The target is a phosphoribosyltransferase domain-containing protein from a bioreactor metagenome.

Target sequence: MSSFWQLLIDIFFPPVCIECRQRISAGVLCPSCRKKLQDFRILQPRTYSCPDIESICLFYRYDAGIKEALHEVKFHGKKRLLAAMAEEMSILETPKRVCAMWNLPENIVVVPIPTDRKRVAQRGYDVPQGIFSEWSQEQGFIWLEALARIRSTQPQYGLDRSNRRKNVRGCFNTIRDIRGKSILLVDDIFTSGATAEEAAHILRKQGASNVWAIAFAGGADNDK

Starting nanobody, numbered sequentially along the chain: QVQLVESGGGLVQAGGSLRLACIASGRTLNLVTYAWFRQAPGKEREFVAAINLYDGSTYYGESVKGRFTISRDNAKNTVYLQMNRLKPEDTAVYFCAATYYVSDAPYKESRYKFWGQGTQVTVSS

This is the structural model for those sequences.
Amino acid sequence: MSSFWQLLIDIFFPPVCIECRQRISAGVLCPSCRKKLQDFRILQPRTYSCPDIESICLFYRYDAGIKEALHEVKFHGKKRLLAAMAEEMSILETPKRVCAMWNLPENIVVVPIPTDRKRVAQRGYDVPQGIFSEWSQEQGFIWLEALARIRSTQPQYGLDRSNRRKNVRGCFNTIRDIRGKSILLVDDIFTSGATAEEAAHILRKQGASNVWAIAFAGGADNDK
Amino acid sequence: QVQLVESGGGLVQAGGSLRLACIASGRTLNLVTYAWFRQAPGKEREFVAAINLYDGSTYYGESVKGRFTISRDNAKNTVYLQMNRLKPEDTAVYFCAATYYVSDAPYKESRYKFWGQGTQVTVSS
């Protein structure tokens, strides 16, 4: 869309912070709400039973306006909101910092964790791809859709820890050659680690060397 | 950033051959999908061929299948389009495009982040 049409849209439908409704210029949060909801954490994979993952990083607490934004894009087809969430990846400095801290190889391969095919068909996009693919290209990383979901699962939200692991067991296959590759898994929401570990497990089983993971949001409340 | 420069265009008689080269410079390490598109005067840009360097897969538009070959030789930052049995309808500006994205839909222009300026190919009767 040309800059002229974007200007007209912004005059009549100004972007607002999803948390406090202040007018904003980019992303989904104003600077104050971003500071409140940002939750930059490096997780120990052992604590989350993720033996196939080297390290895990979260950027936002899954709470308040972030939870609302994720709900809207996952269940109500809010494509403009999804694009605003992708802008958060560029506004935050922490995604670039964590890649440097982990000393990721230059040829790292970014792999999205796929969501339910029916939902993608209904809304016309996949949420992890929508959040991370532009950021991945800004880093000069290979974007590779190397995983397919081979059965439907119910949403992880609302399941206890045991049922989250059963829900995703065996739900992924690899559909691209990833032998010898270092992988950066990306997902929208990290909860118990079950989805991320299942994805990492199949990648490692199929010959991936190292797997790191990042997620847009995660909640300590659901970890318990 | 990334810069793509095409070369090898020119004038050729129908039935002849040309070899186009696309040379990439800048942050090229992870460029994994390259394509050629073409645009004849007064027409929309058309997909010609693509190569996925991640697994070696190649793709061709129906009008060029069997006549054109996309390849990469030992120069890591160079992709070629070999054009054989050229026809007057192959006359166009040929553009190289590239992306870090490994795509199953290489014919879509929107998949490509980086574009060259184009090289003219003219096929005379």
């Amino acid at each position: 869309m040309s800059s002229f049409w974007q200007l007209l849209i912004d005059i009549f439908f100004p972007p607002v912070c999803i948390e406090c409704r202040q007018r904003i210029s980019a992303g989904v949060l104003c600077p104050s709400c971003r500071k409140k909801l940002q939750d930059f954490r490096i997780l120990q994979p052992r604590t989350y039973s993720c033996p196939d993952i080297e390290s895990i990083c979260l950027f936002y607490r899954y709470d308040a306006g972030i939870k609302e934004a994720l709900h809207e894009v996952k269940f109500h087809g809010k494509k403009r909101l999804l694009a605003a969430m992708a802008e958060e990846m560029s506004i935050l400095e922490t995604p670039k910092r964590v890649c440097a801290m982990w000393n990721l190889p230059e040829n790292i391969v970014v792999v999205p964790i796929p969501t339910d095919r029916k939902r993608v068909a209904q809304r016309g996009y996949d949420v992890p791809q929508g959040i991370f693919s532009e950021w991945s290209q800004e880093q000069g990383f290979i974007w590779l859709e190397a995983l397919a979901r081979i059965r439907s699962t119910q949403p992880q939200y609302g399941l206890d820890r045991s049922n989250r692991r059963k829900n995703v067991r065996g739900c992924f296959n690899t559909i691209r050659d990833i032998r010898g590759k270092s992988i950066l898994l990306v997902d929208d929401i990290f909860t118990s680690g079950a989805t991320a570990e299942e994805a990492a497990h199949i990648l490692r089983k199929q010959g991936a060397s190292n797997v790191w993971a990042i997620a847009f949001a995660g909640g300590a409340d659901n970890d318990k | 950033q990334v810069q793509l420069v095409e070369s090898g265009g020119g004038l050729v008689q129908a039935g002849g051959s040309l070899r186009l080269a696309c040379i990439a410079s800048g942050r090229t390490l992870n460029l994994v999908t390259y394509a050629w598109f073409r645009q004849a005067p007064g027409k929309e840009r058309e997909f010609v061929a693509a190569i996925n360097l991640y697994d070696g897969s190649t793709y061709y538009g129906e009008s060029v299948k069997g006549r054109f070959t996309i390849s990469r030789d030992n120069a890591k930052n160079t992709v070629y389009l070999q054009m054989n049995r050229l026809k007057p309808e192959d006359t166009a500006v040929y553009f190289c495009a590239a992306t870090y994205y490994v795509s199953d839909a290489p014919y879509k222009e929107s998949r490509y982040k980086f574009w060259g300026q184009g090289t003219q190919v003219t096929v005379s009767s």

All structures and binding changes described here are computational predictions, and none has been checked by experiment.

## Mutant 1: positions 30 and 101

The nanobody substitutions Asn30→Arg and Tyr101→Pro rank far lower than the starting design. Asn30, in CDR1, hydrogen-bonds to the backbone of target Glu106 and Gly140 and rests against Ile142. Tyr101, in CDR3, lies against target Trp143 and hydrogen-bonds to Glu145. The mutant has no reliable modelled pose. Arginine may be too long for its site, or proline may distort CDR3.

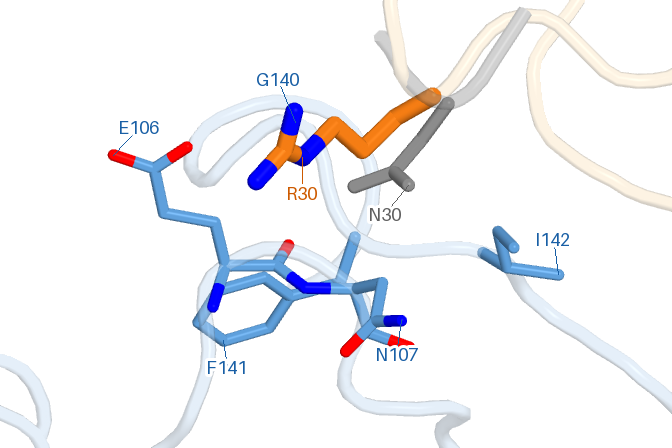
Asn30→Arg overlaid on the earlier pose near target Glu106, Gly140 and Ile142, with the old side chain gray, the new one orange and target residues blue. Only one of the repeated predictions is pictured each time, with dashes for its possible hydrogen bonds; the discussion ignores those that don't recur across predictions.

## Mutant 2: positions 54 and 102

Tyr54→Phe with Val102→Thr is predicted to bind much worse. In CDR2, Tyr54 contacts target Leu144, Asp177 and Lys181 and hydrogen-bonds to the Asp177 backbone. Val102 pairs its backbone with target Trp143 and leans on Leu144. The calculation finds no convincing placement for the mutant. Removing the tyrosine hydroxyl could be costly, as could putting a polar threonine beside a leucine.

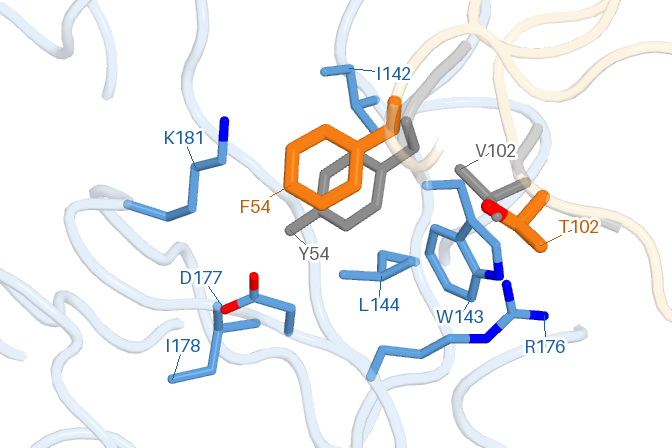
Tyr54→Phe and Val102→Thr overlaid on the earlier pose, near target Trp143, Leu144 and Asp177.

## Mutant 3: positions 55 and 100

The calculation favors Asp55→Glu with Tyr100→Thr, and this mutant becomes the working design. The longer Glu55 keeps the salt bridge to target Arg176 and now also packs against it. Thr100 gives up the tyrosine's contact with target Gln137 but retains Gly140 and the backbone pairing with Trp143. It also touches Phe141 and hydrogen-bonds to that residue's backbone. Either closer fit could account for the gain.

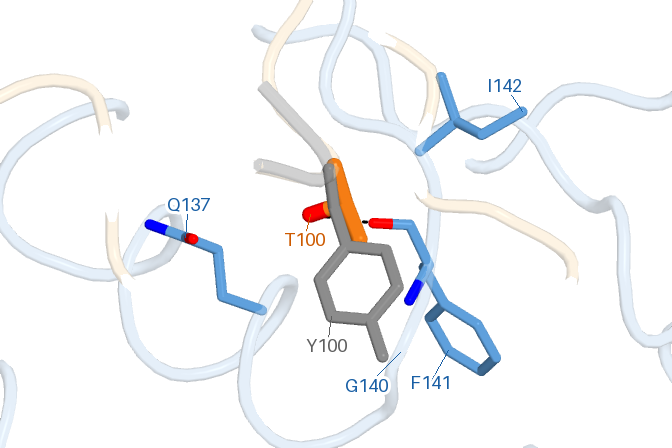
Tyr100→Thr beside target Gln137, Gly140 and Phe141.

## Mutant 4: positions 54 and 103

Tyr54→Trp and Ser103→Trp together rank higher, so both join the working design. Trp54 preserves the contacts with target Leu144, Lys181 and the Asp177 backbone, while its larger ring reaches Val109 and Ile142, a hydrophobic patch that plausibly suits an indole. Where Ser103 only grazed target Arg176, Trp103 hydrogen-bonds to it through its own backbone and lies against Glu145.

Nearby, binder Val102 gains backbone pairing with target Glu145 and contact with Arg176, and binder Arg111 finds a hydrogen bond to target Ser133. The benefit may be spread across both loops.

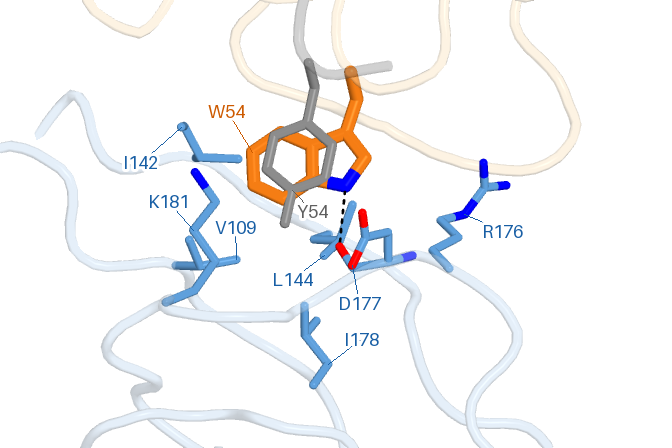
Tyr54→Trp among target Val109, Ile142, Leu144, Asp177 and Lys181.

## Mutant 5: positions 32 and 99

With Val32→Ile and Thr99→Tyr, predicted binding falls far below that of the working design. Val32 in CDR1 sits against target Ile142, and Thr99 in CDR3 hydrogen-bonds to target Gln137. Both replacements add bulk, so crowding is a possible cause, but the mutant's pose is too uncertain to show it.

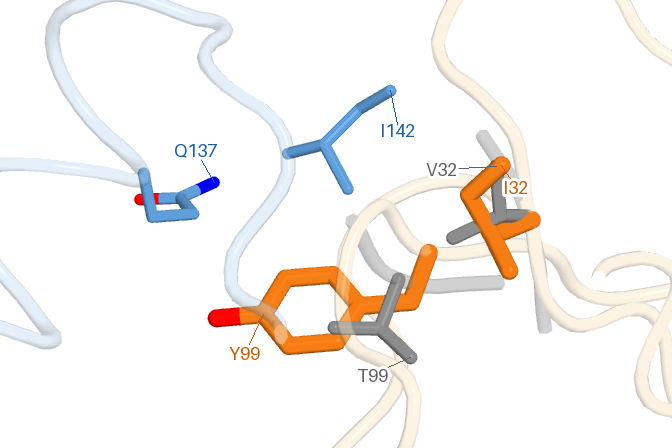
Thr99→Tyr and Val32→Ile with target Gln137 and Ile142.

## Mutant 6: positions 54 and 113

Trp54→Val plus Lys113→Asn is strongly disfavored. Valine only brushes target Leu144 and Asp177, leaving the broad patch under the tryptophan largely uncovered. Asn113 in CDR3 hardly reaches target Gln137, which the longer lysine lay against. Binder Tyr101 also trades its hydrogen bonds with target Ser133 for one with Trp143. Both new side chains appear too short to replace what is lost.

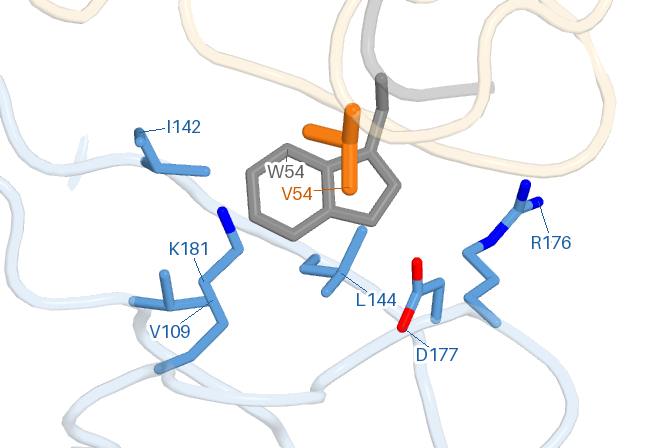
Trp54→Val near target Val109, Ile142, Leu144 and Asp177.

## Mutant 7: positions 100 and 113

Thr100→Arg with Lys113→Arg ranks about level with the working design and is not kept. Arg100 maintains the backbone pairing with target Trp143, contacts Gly140 and Phe141, and hydrogen-bonds to the backbone of Gly140 instead of Phe141. Arg113 stays against target Gln137 and adds a salt bridge to Glu134.

Elsewhere, binder Arg111 leaves target Ser133 for a salt bridge with Glu145, Val32 loses target Ile142, and Thr99 loses its hydrogen bond to target Gln137. The gains and losses seem to cancel.

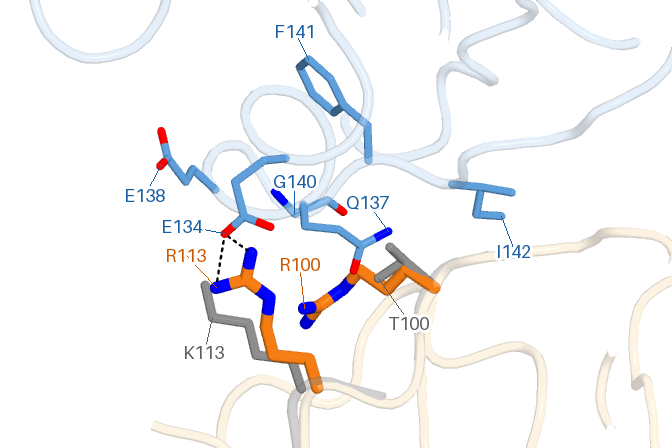
Thr100→Arg and Lys113→Arg near target Glu134, Gln137, Gly140 and Phe141.

## Mutant 8: positions 99 and 111

Combining Thr99→Val and Arg111→Lys gives a much lower rank. Valine has nearly the shape of threonine but lacks its hydroxyl, and the hydrogen bond to target Gln137 disappears. Lys111 keeps the positive charge yet loses the bond to target Ser133, only skimming that residue, Gln129 and Gln137. Matching shape or charge may not be enough where specific hydrogen bonds are involved.

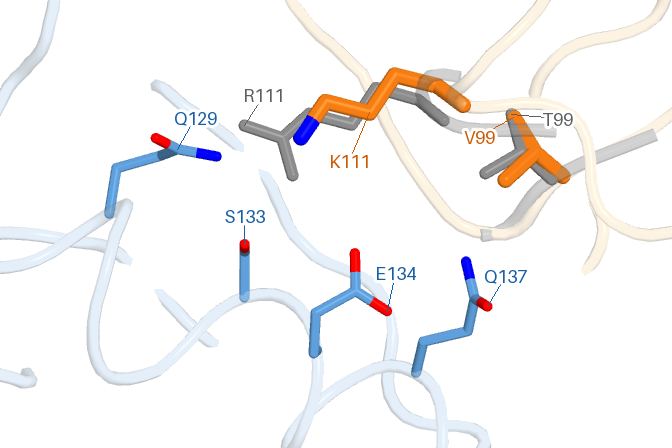
Arg111→Lys and Thr99→Val beside target Gln129, Ser133 and Gln137.

## Mutant 9: positions 29 and 104

Leu29→Asp and Asp104→Asn are predicted to weaken binding sharply. Leu29 in CDR1 rests on target Glu106, whereas aspartate makes no lasting contact, perhaps because the two acids repel. Asn104 removes a negative charge near target Glu145 and hydrogen-bonds to Arg176, which looks helpful locally. However, binder Val102 loses its backbone pairing with Glu145, Trp103 lifts off the same residue, and Tyr101 loses a hydrogen bond to target Ser133.

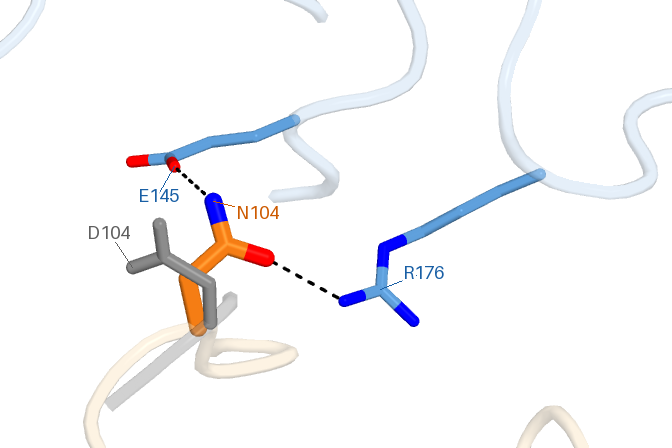
Asp104→Asn with target Glu145 and Arg176.

## Mutant 10: positions 99 and 101

The mutant carrying Thr99→Glu and Tyr101→Leu ranks far lower. Glu99 still hydrogen-bonds to target Gln137 and also packs against it. Leu101 keeps the tyrosine's contacts with target Gln137 and Trp143 but loses its packing and hydrogen bonds with Ser133. That loss may matter, as may a new negative charge facing a target helix that carries Glu134 and Glu138.

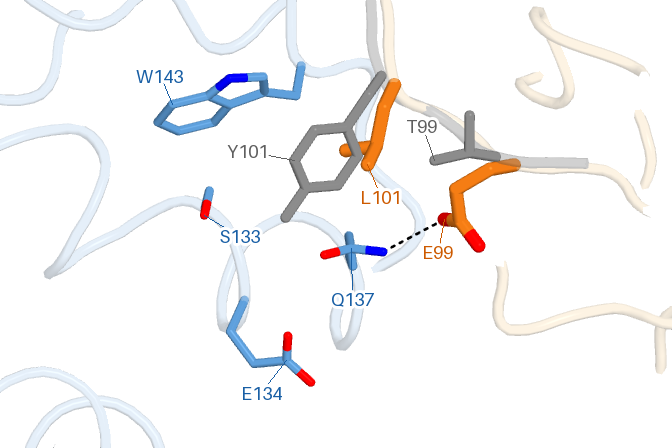
Tyr101→Leu and Thr99→Glu near target Ser133, Gln137 and Trp143.

## Mutant 11: positions 54 and 102

Trp54→Ile paired with Val102→Trp is heavily disfavored by the calculation, which cannot place the mutant with confidence. Isoleucine probably covers less of the target patch around Val109, Ile142 and Leu144. Meanwhile, a tryptophan at 102 must fit where valine sits against target Leu144 and Arg176, and might disrupt the backbone pairing with Trp143 and Glu145.

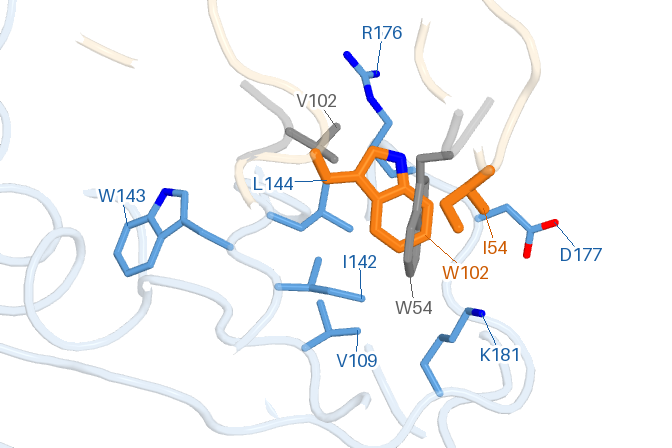
Val102→Trp and Trp54→Ile near target Ile142, Trp143, Leu144 and Arg176.

## Mutant 12: positions 29 and 111

Predicted binding is much worse with Leu29→Phe and Arg111→Tyr. Phe29 lies against target Glu138 and Gly140 instead of Glu106. Tyr111 loses the hydrogen bond to target Ser133 and finds no stable partner. Although binder Asp104 gains a salt bridge to target Arg176, Val102 no longer pairs with Glu145, and Trp103 lets go of both those target residues. The new salt bridge apparently cannot offset a loosened CDR3.

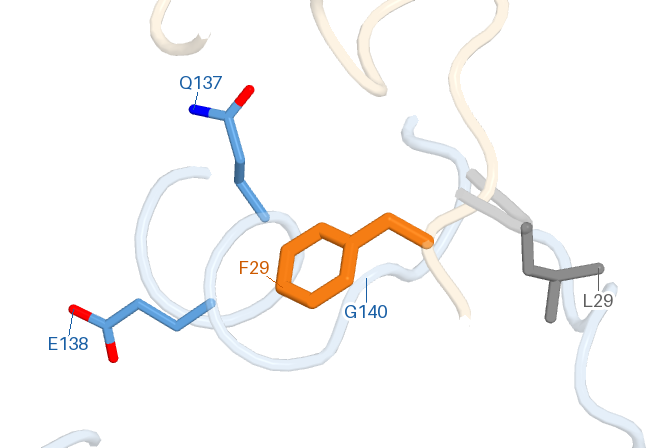
Leu29→Phe near target Glu138 and Gly140, with the old binder overlaid on the new pose.

## Mutant 13: positions 99 and 100

Thr99→Tyr with Thr100→Ile ranks far below the working design and yields no dependable pose. Both threonine hydroxyls are removed from residues that hydrogen-bond to the target, at Gln137 and the Phe141 backbone respectively. Position 100 has already accommodated tyrosine and arginine, while Tyr99 also accompanied a poorly defined pose in mutant 5. That makes Tyr99 the likelier cause, without clearing Ile100.

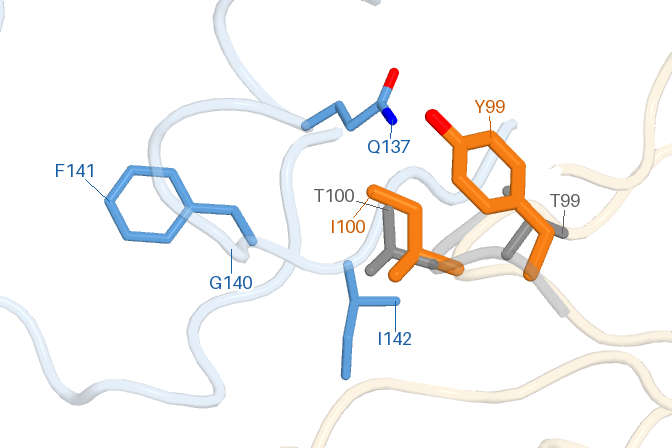
Thr100→Ile and Thr99→Tyr beside target Gln137, Gly140 and Phe141.

## Mutant 14: positions 54 and 104

The calculation strongly disfavors Trp54→Ile with Asp104→Asn, and again no clear pose emerges. Asn104, which removes the charge near target Glu145, still allowed a defined complex in mutant 9. Neither mutant containing Ile54 has one. Suspicion therefore falls on the loss of the tryptophan, with its wide hydrophobic contact and its hydrogen bond to the target's Asp177 backbone.

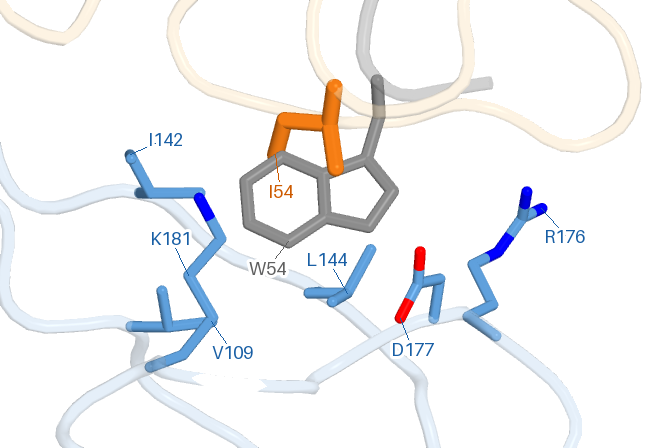
Trp54→Ile among target Val109, Ile142, Leu144 and Asp177.

## Mutant 15: positions 100 and 101

Thr100→Arg and Tyr101→Thr are predicted to bind better, and the pair enters the working design. Arg100 drops the hydrogen bond to target Phe141 but keeps the Trp143 pairing, lies along Gln137, Gly140 and Phe141, and bonds to Gln137 through its own backbone. Thr101 gives up target Ser133, stays against Trp143 and hydrogen-bonds to Gln137. Binder Arg111 also leaves Ser133, gaining contact with target Gln129 and a salt bridge to Glu145.

Ser133 thus seems dispensable when other polar contacts replace it. Arg100 brought no net gain alongside Arg113 in mutant 7, so the benefit may depend on Thr101, although neither is tested alone.

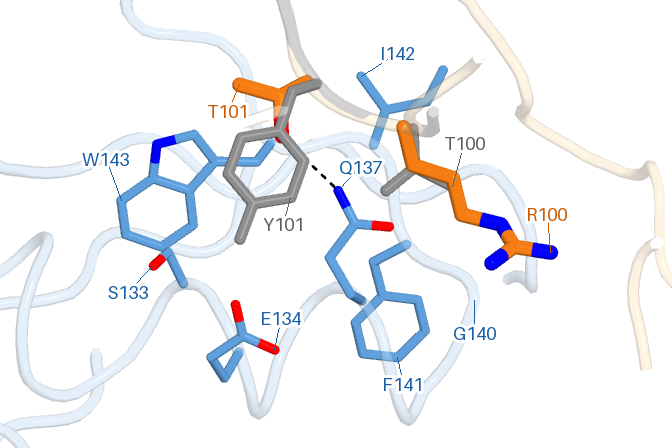
Thr100→Arg and Tyr101→Thr near target Ser133, Gln137, Phe141 and Trp143.

## Mutant 16: positions 104 and 114

Asp104→Tyr together with Phe114→Asn ranks much lower. Tyr104 removes the like charge near target Glu145 but scarcely touches Arg176, and Asn114 loses the phenylalanine's faint contact with target Gln137. Neighbors suffer too: binder Arg100 stops packing against Gln137, Val102 loses its pairing with Glu145, and Trp103 loses its backbone bond to Arg176. The replaced residues may help shape CDR3 despite offering little direct contact.

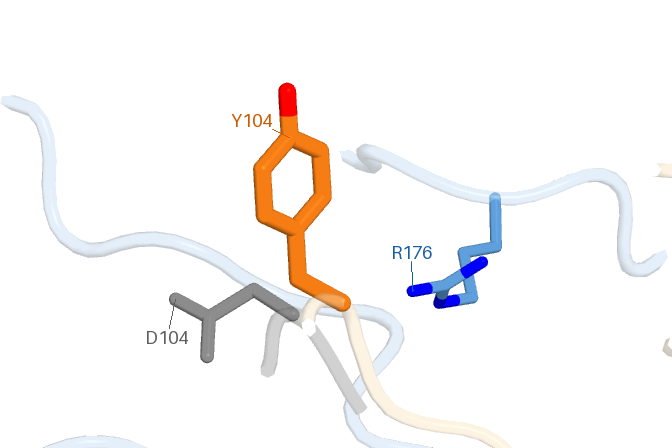
Asp104→Tyr beside target Arg176.

## What this target wants

Mutant 15 is the best design overall, ranking far above the start with a confidently predicted interface. Relative to the start, it carries Tyr54→Trp, Asp55→Glu, Tyr100→Arg, Tyr101→Thr and Ser103→Trp.

Final sequence: QVQLVESGGGLVQAGGSLRLACIASGRTLNLVTYAWFRQAPGKEREFVAAINLWEGSTYYGESVKGRFTISRDNAKNTVYLQMNRLKPEDTAVYFCAATRTVWDAPYKESRYKFWGQGTQVTVSS

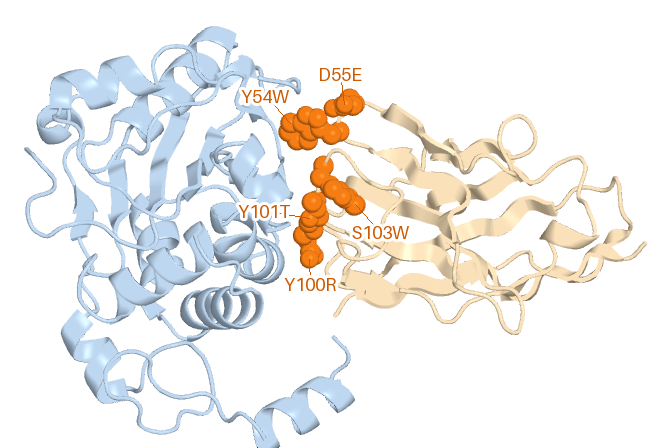
The whole final complex, with the target pale blue, the binder pale orange and side chains that differ from the start as orange spheres.

The predictions favor a CDR3 that pairs backbone to backbone with target Trp143 and Glu145, through binder positions 100 and 102. Position 100 accepts varied side chains, with arginine in the best design. Around it, the favored arrangement has small hydroxyl-bearing threonines at 99 and 101 bonding to target Gln137, a compact valine at 102 against Leu144, and tryptophan at 103 against Glu145.

In CDR2, the calculation prefers a large aromatic hydrogen-bond donor at 54, with tryptophan covering target Val109, Ile142, Leu144 and Lys181 and bonding to the Asp177 backbone. Charges complement the target: binder Glu55 meets Arg176, Arg111 meets Glu145, and Lys113 meets Glu134. In CDR1, Leu29 and Asn30 hold the target loop at Glu106, with Asn30 also reaching Gly140.

Because every mutant changes two residues, the warnings are inferences. The predictions argue against valine or isoleucine at 54, against replacing Thr99, Val102 or Arg111, and against an acid at 29. They also favor leaving Asp104 alone: despite its like charge near target Glu145, every mutant that replaces it ranks far lower.